An isoleucine in a loop near the end of the target chain is the most distinctive residue of this site, a hydrophobic side chain around which the starting nanobody gathers its aromatic rings. The target is a MIP18 family-like domain-containing protein from Rhizobium. All the structures and outcomes here are computed predictions, and none has been tested in the lab.

The target: MTTPQPITDSVVLLALRTIHDPEIGTDIVELGLIYQVEIQPDAAVRIVMTTTTRACPASAFIADAVRERLGTIPGIGRITVDLVYEPPWSPDMIGRLVA

The starting nanobody, numbered sequentially along its chain: QVQLQESGGGLVQAGGSLRLSCAASGTTLSTNSTGWYRQAPGKEREFVAAIFRSGNPYYADSVKGRFTISRDNAKNTVYLQMNSLKPEDTAVYYCAVSVLDERLAKPIKYWGQGTQVTVSS

Co-folded model of the target and the binder:
């Protein structure tokens, strides 16, 4: 039996790299869609993120995928996903991650 | 130390072609995303093209169909083939790589020094 892994930025971001933007076909971390990852000592996690467009259906699907994927991490607490559009995403954000 | 060296810039007439190279040391380009950016005098730097870890490319609308990004993993080098060049393509071109250490999860973006591309009419 493996010891439960502490919830860190690394664990969260590696999990998010499995979620792909359906239009561009690469993962949401590589695209720069994740603006902030906040982790509390009780393993509650808040994700501040955006989408490549403001289109409502695609945004909801990606946000739901984030909640579902993080929910599978052993020991994770409450998950909050905040979709924001300020600053708006641009291709200049490809390959950027926020601390 | 991660270092990026661009080459292949120069002066070319409109309609001509150039191939830019970005050779990397201190990191492996195939496990990171690499992009080309450009900055014309008096303008902000803008995105041109990226190649993802998968090898999938992505292009700014202004260069689609004219520019092709590619990667040679054995040479640890990313290329930008620029065809049908226009005077508005005149800029300093920079490559950049975003390095993500899976254990640290904190990406660091590294930039080359840039190579000048000048397209005359």
């Amino acid at each position: 039996m493996t010891t439960p892994q502490p919830i860190t930025d690394s664990v969260v971001l590696l999990a998010l790299r499995t979620i792909h933007d359906p239009e561009i076909g690469t993962d949401i971390v590589e695209l720069g869609l994740i603006y902030q990852v906040e982790i509390q000592p009780d393993a509650a996690v808040r994700i501040v993120m955006t989408t490549t467009t403001r289109a409502c259906p695609a945004s909801a699907f990606i946000a739901d995928a984030v909640r579902e994927r993080l929910g599978t991490i052993p020991g994770i607490g409450r998950i909050t996903v905040d979709l924001v559009y300020e600053p708006p995403w641009s291709p200049d954000m490809i390959g950027r991650l926020v601390a | 130390q991660v270092q990026l060296q661009e080459s292949g810039g120069g002066l070319v007439q409109a309609g001509g072609s150039l191939r830019l190279s970005c050779a990397a040391s201190g990191t492996t380009l195939s496990t990171n995303s690499t992009g080309w950016y450009r900055q014309a005098p008096g303008k902000e730097r803008e995105f041109v093209a990226a190649i993802f870890r998968s090898g999938n490319p992505y292009y700014a609308d202004s260069v689609k169909g004219r520019f092709t990004i590619s990667r040679d993993n054995a040479k640890n080098t990313v290329y930008l083939q620029m065809n049908s060049l226009k005077p508005e393509d005149t800029a300093v071109y920079y490559c950049a790589v975003s390095v993500l250490d899976e254990r640290l999860a904190k990406p660091i973006k590294y930039w080359g020094q840039g190579t000048q591309v000048t397209v005359s009419s």

That isoleucine is the target's I94. Nearby, the target presents a loop from I24 to D27, the charged helical residues R17 and E30, and a helix face carrying D9, S10, L13 and L14. The nanobody meets the I94 patch with its framework and CDR2, and reaches the helix face with CDR3. Every edit is made in the nanobody.

The first variant is F52→Y, in CDR2, where the phenylalanine sits among the target's I24, T26, E30, L31 and I94. Predicted affinity is far lower, and the variant has no reliable binding pose. Tyrosine adds only a hydroxyl, so this largely hydrophobic pocket probably lacks either the room or a hydrogen-bond partner for it. F52 stays.

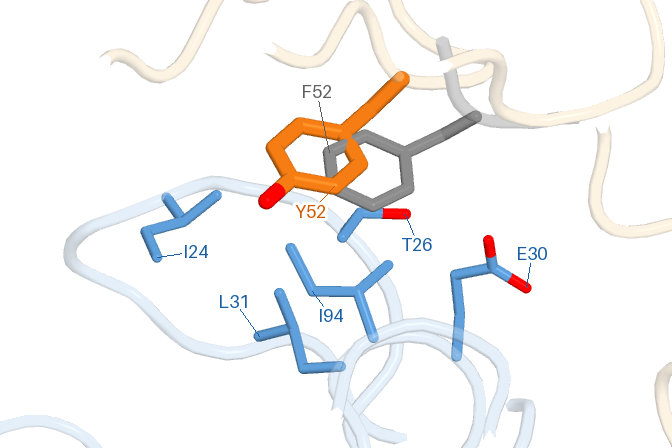
F52→Y beside the target's I24, T26, E30, L31 and I94, with the old side chain in gray, the new one in orange and target residues in blue. Here and below, any dashes link polar atoms that lie close in one sampled model; the description keeps to bonds found in a majority of the models.

Y58→S changes another CDR2 ring, which lies against the target's I24, P91 and I94. The edit is predicted to be strongly deleterious, and again no dependable complex emerges. Serine keeps a hydroxyl but is presumably much too short to cover those nonpolar side chains, so the starting design stands.

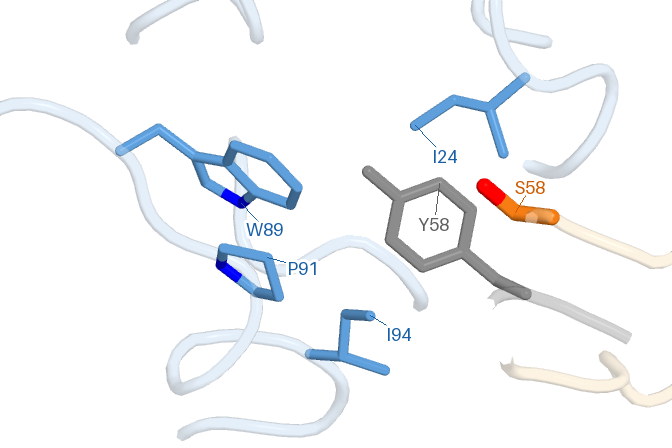
Y58→S with the target's I24, W89, P91 and I94.

In CDR3, A105→G removes a methyl group that rests on the target's S10 and L13. This variant is predicted to bind far more tightly and becomes the best design so far. The backbone of G105 now hydrogen bonds to the backbone of the target's D9 and S10, while the nanobody's L100 gains contact with the target's S10 and L14. The first turn of a helix has unpaired backbone amides, and glycine probably lets the loop come close enough to use them. The framework's Y37 also picks up a hydrogen bond to the target's I94 backbone as the nanobody's K109 loses one.

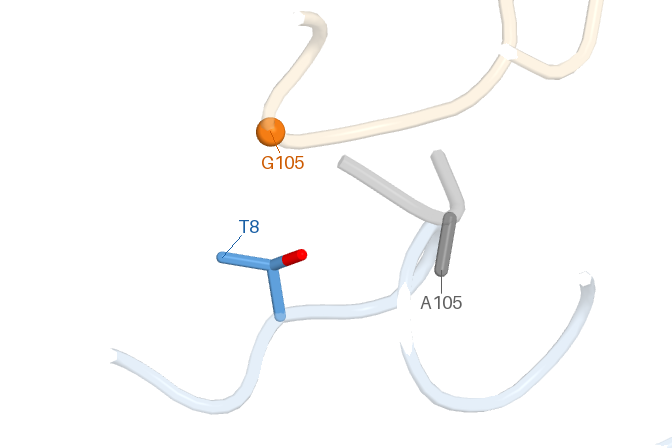
A105→G near the target's T8, with the old binder laid onto the new pose.

Next, Y58→A takes the ring away from the target's I24, P91 and I94, and G105→A restores the methyl beside the target's D9 and S10. Together they are predicted to diminish binding sharply, leaving no convincing pose. Reversing the glycine edit probably costs something, but the starting design docked well with alanine there. The missing ring is the likelier cause of the lost pose, as with serine at 58.

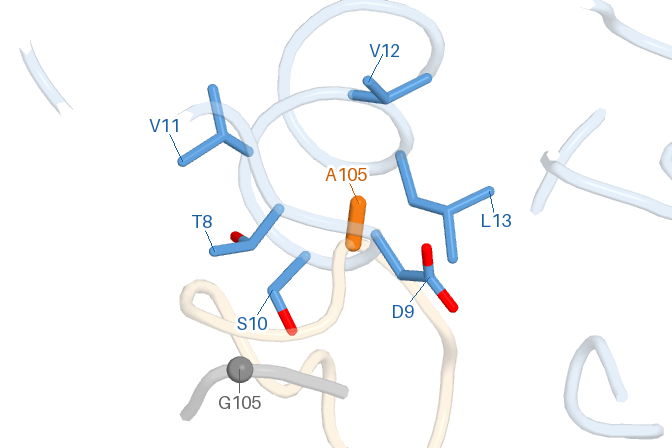
G105→A beside the target's T8 through L13, with the variant laid onto the earlier design's pose.

Y58→F drops only the hydroxyl from that same ring. It comes with P107→V in CDR3, where the proline touches the target's L13 and L97. The pair is predicted to bind more weakly than the best design so far. F58 keeps the tyrosine's partners and adds the target's W89, whereas V107 trades both leucines for the target's V98, and the backbone bonds of G105 disappear. That suggests trouble in CDR3, although the two edits can't be separated.

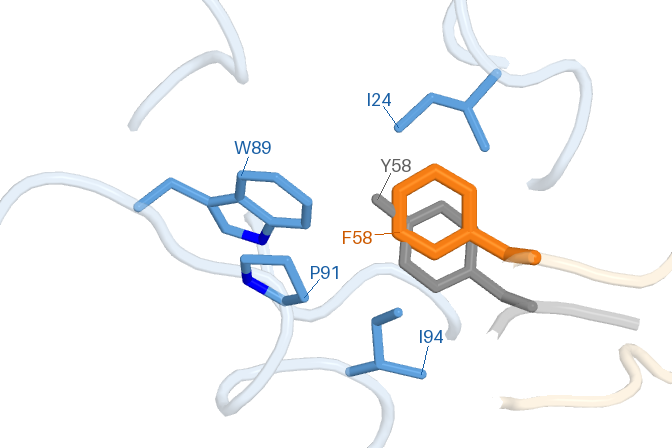
Y58→F with the target's I24, W89, P91 and I94.

The following variant combines S98→D and G105→V, both in CDR3. The serine hydrogen bonds to the backbone of the target's G95 and touches its L97, and the glycine holds the start of the helix. Predicted affinity is much lower. The nanobody shifts on the target, D98 touches G95 without the hydrogen bond, and V105 only grazes S10 and L13. A charged aspartate can't donate a hydrogen bond as serine does, and a branched valine may hold the loop off the helix, so either could be responsible.

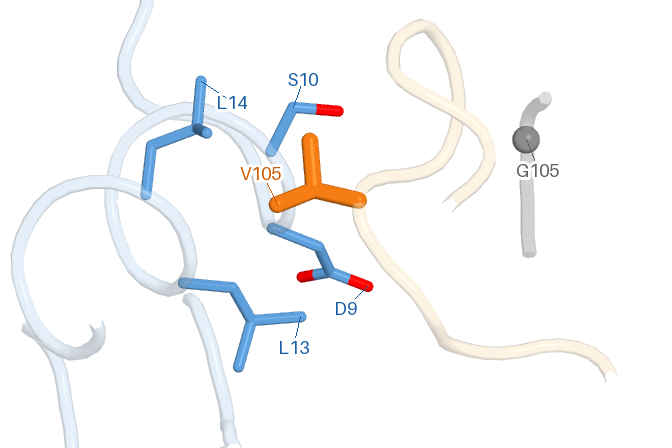
G105→V beside the target's D9, S10, L13 and L14, with the old binder laid onto the new pose.

S33→D alters a CDR1 serine that touches the target's E30, and G105→L puts a long side chain where the loop bonds to the target's D9 and S10. The combination is predicted to be highly deleterious, with no trustworthy pose to inspect. An aspartate next to a glutamate invites repulsion, and leucine may crowd the helix. G105 and S33 both stay.

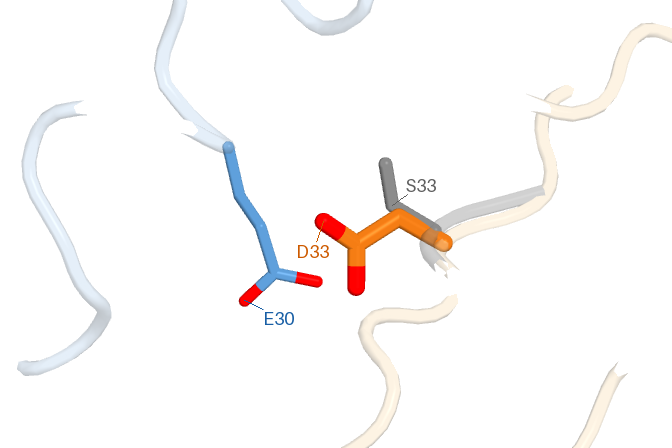
S33→D beside the target's E30, with the variant laid onto the earlier design's pose.

P107→L, made alone, replaces the proline that contacts the target's L13 and L97. It is predicted to diminish binding greatly. L107 reaches the target's V29 instead, the nanobody's L100 comes away from the target's L13 and R17, and G105 loses its bond to the target's D9. Leucine is amply hydrophobic, so what is missing may be the way proline's ring fixes the shape of the loop. That would also fit the variant with valine here.

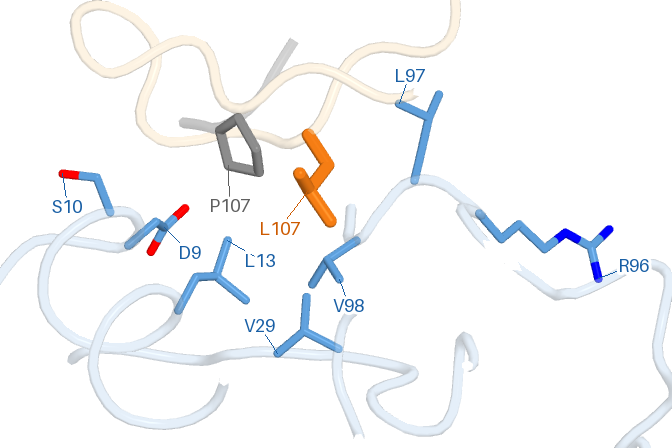
P107→L among the target's D9, S10, L13, V29, R96, L97 and V98.

Y58→W enlarges the ring over the target's I24, P91 and I94, while L104→I changes a CDR3 residue whose backbone hydrogen bonds to the target's S10. This variant is predicted to bind much more weakly. W58 keeps the old partners and reaches the target's W89, but the pose moves and I104 is left brushing S10 without the bond. The larger ring may displace the nanobody, or isoleucine's branch near the backbone may distort the loop.

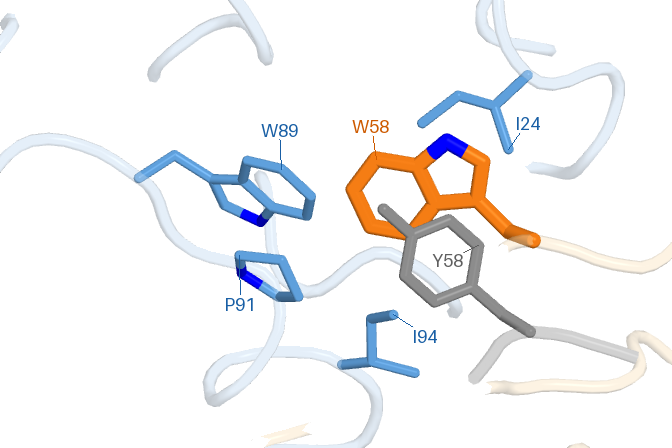
Y58→W with the target's I24, W89, P91 and I94.

L104→G and K106→G strip the side chains on either side of G105. The leucine bonds to the target's S10 through its backbone, and the lysine lies against the target's D9. Predicted affinity is lower by a wide margin. G104 keeps its bond, but G106 hardly reaches the target, skimming L13 and L97, and G105 loses its hold on the helix. A run of three glycines is probably too flexible, and the positive charge beside D9 is gone as well.

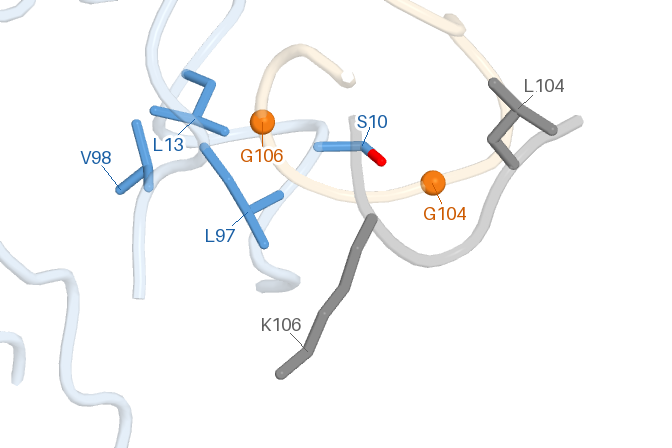
L104→G and K106→G near the target's S10, L13, L97 and V98, with the old binder laid onto the new pose.

S33→V changes the serine beside the target's E30, and R53→S changes a CDR2 arginine. That arginine forms salt bridges with the target's D27 and E30 and a backbone hydrogen bond to E30, and it also lies close to the target's positively charged R17. The pair is predicted to boost binding, making this the best design so far. V33 still touches E30. S53 keeps the backbone bond and uses its hydroxyl to hydrogen bond with both R17 and E30. Relief from charge repulsion may outweigh the lost salt bridges, though the valine could share the credit.

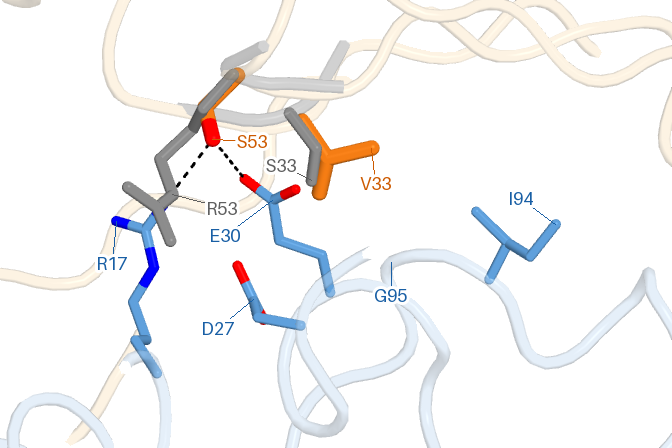
R53→S and S33→V with the target's R17, D27, E30, I94 and G95.

S53→M then replaces the serine linking the target's R17 and E30. It is joined by K106→S, at a lysine that in this design forms a salt bridge with the target's D9 and a backbone bond to its S10. The variant is predicted to bind far more weakly. M53 retains the backbone bond to E30 and leans against that residue, but makes no side-chain hydrogen bonds, and S106 turns to the target's V98. Each edit gives up polar interactions, and both losses may count.

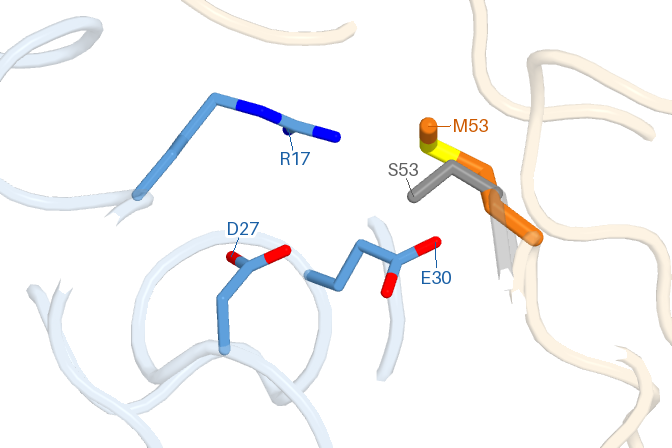
S53→M with the target's R17, D27 and E30.

T31→D edits a CDR1 residue whose backbone hydrogen bonds to the target's R17, and K109→Q edits a CDR3 lysine that touches the target's L97. Predicted affinity is higher, and both edits are carried forward. D31 keeps the backbone bond, and Q109 now lies against the target's R96. The nanobody's V33 gains a backbone bond to the target's E30, and its S54 a hydrogen bond to the target's T26. No new salt bridge appears, but both edits make the nanobody less positive near a target arginine, which plausibly helps. Neither was tried alone.

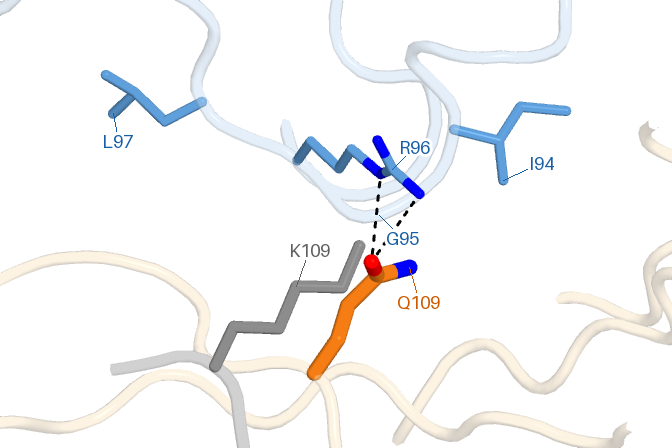
K109→Q with the target's I94, G95, R96 and L97.

F52→P removes the ring from among the target's I24, T26, E30, L31 and I94, and P107→V replaces the proline against the target's L97. The two are predicted to be severely deleterious, and no credible pose is found. Proline can't fill the pocket and may bend CDR2. An earlier variant with V107 still docked, which points to position 52 as the larger problem.

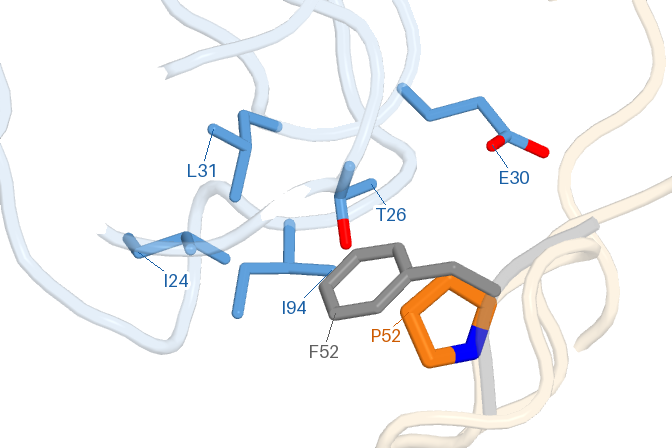
F52→P with the target's I24, T26, E30, L31 and I94.

S98→Y swaps the serine bonded to the backbone of the target's G95, and E102→N changes a CDR3 glutamate touching the target's S10. Predicted affinity is much lower than for the best design so far. Y98 spreads over the target's G95, R96 and L97 without the hydrogen bond, and N102 moves to the target's L14. In CDR2, S54 and N56 lose their bonds to the target's T26 and I24. The bulky ring may wedge the surfaces apart, although the asparagine's part is unknown.

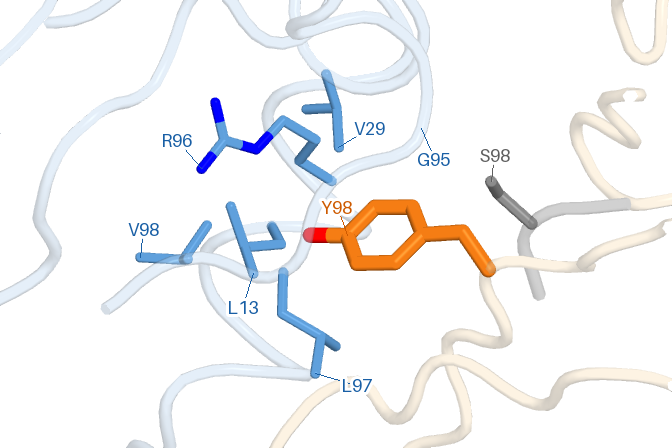
S98→Y among the target's L13, V29, G95, R96, L97 and V98.

S53→V, on its own, exchanges the serine that bonds to the target's R17 and E30 for a small nonpolar residue. It is predicted to diminish binding substantially. V53 touches E30 and keeps the backbone bond, but the side-chain hydrogen bonds vanish, as do the bonds from the nanobody's D31 to the target's R17 and from its S54 to the target's T26. As the methionine variant also suggested, a polar group seems to be needed between these charges.

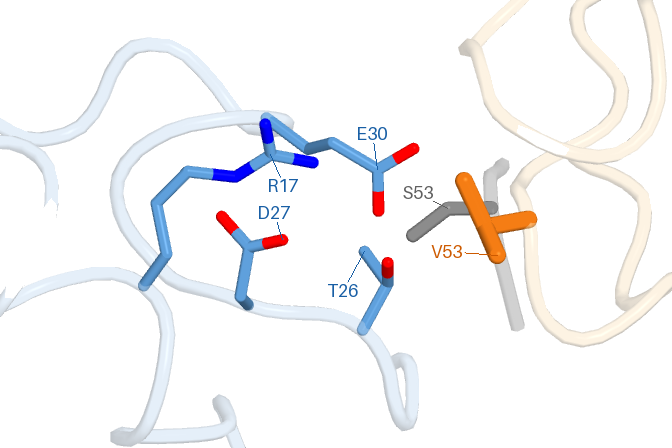
S53→V with the target's R17, T26, D27 and E30.

The best design overall carries T31→D, S33→V, R53→S, A105→G and K109→Q. It has a confidently modelled interface and is predicted to bind far more tightly than the starting nanobody.

Its sequence: QVQLQESGGGLVQAGGSLRLSCAASGTTLSDNVTGWYRQAPGKEREFVAAIFSSGNPYYADSVKGRFTISRDNAKNTVYLQMNSLKPEDTAVYYCAVSVLDERLGKPIQYWGQGTQVTVSS

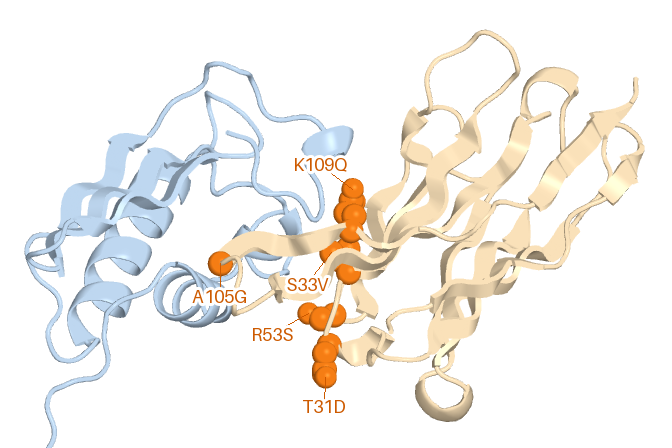
The final complex, with the target in pale blue, the nanobody in pale orange and the side chains that differ from the start as orange spheres.

The predictions favor a binder that covers the target's I24, L31, P91 and I94 with well-fitted rings: phenylalanine at 52 and tyrosine at 58, supported by F47 and A50. Even an added hydroxyl at 52 is disfavored, as are small residues at 58. Around the target's R17 and E30, they favor a small, neutral hydrogen-bonding side chain at 53, with serine ahead of arginine, valine or methionine. Valine at 33, aspartate at 31 and glutamine at 109 belong to the preferred design, though each arrived with another edit.

In CDR3, the predictions favor serine at 98 for the backbone of the target's G95, L100 against the target's L13 and L14, and glycine at 105, lysine at 106 and proline at 107 to shape the approach to that helix. Glycine at 105 gives the clearest single gain, even though its backbone bonds are not among the final model's contacts. The changes to avoid, on these predictions, are bulk at 98 or 105, further glycines around 105, and an acid at 33 facing the target's E30.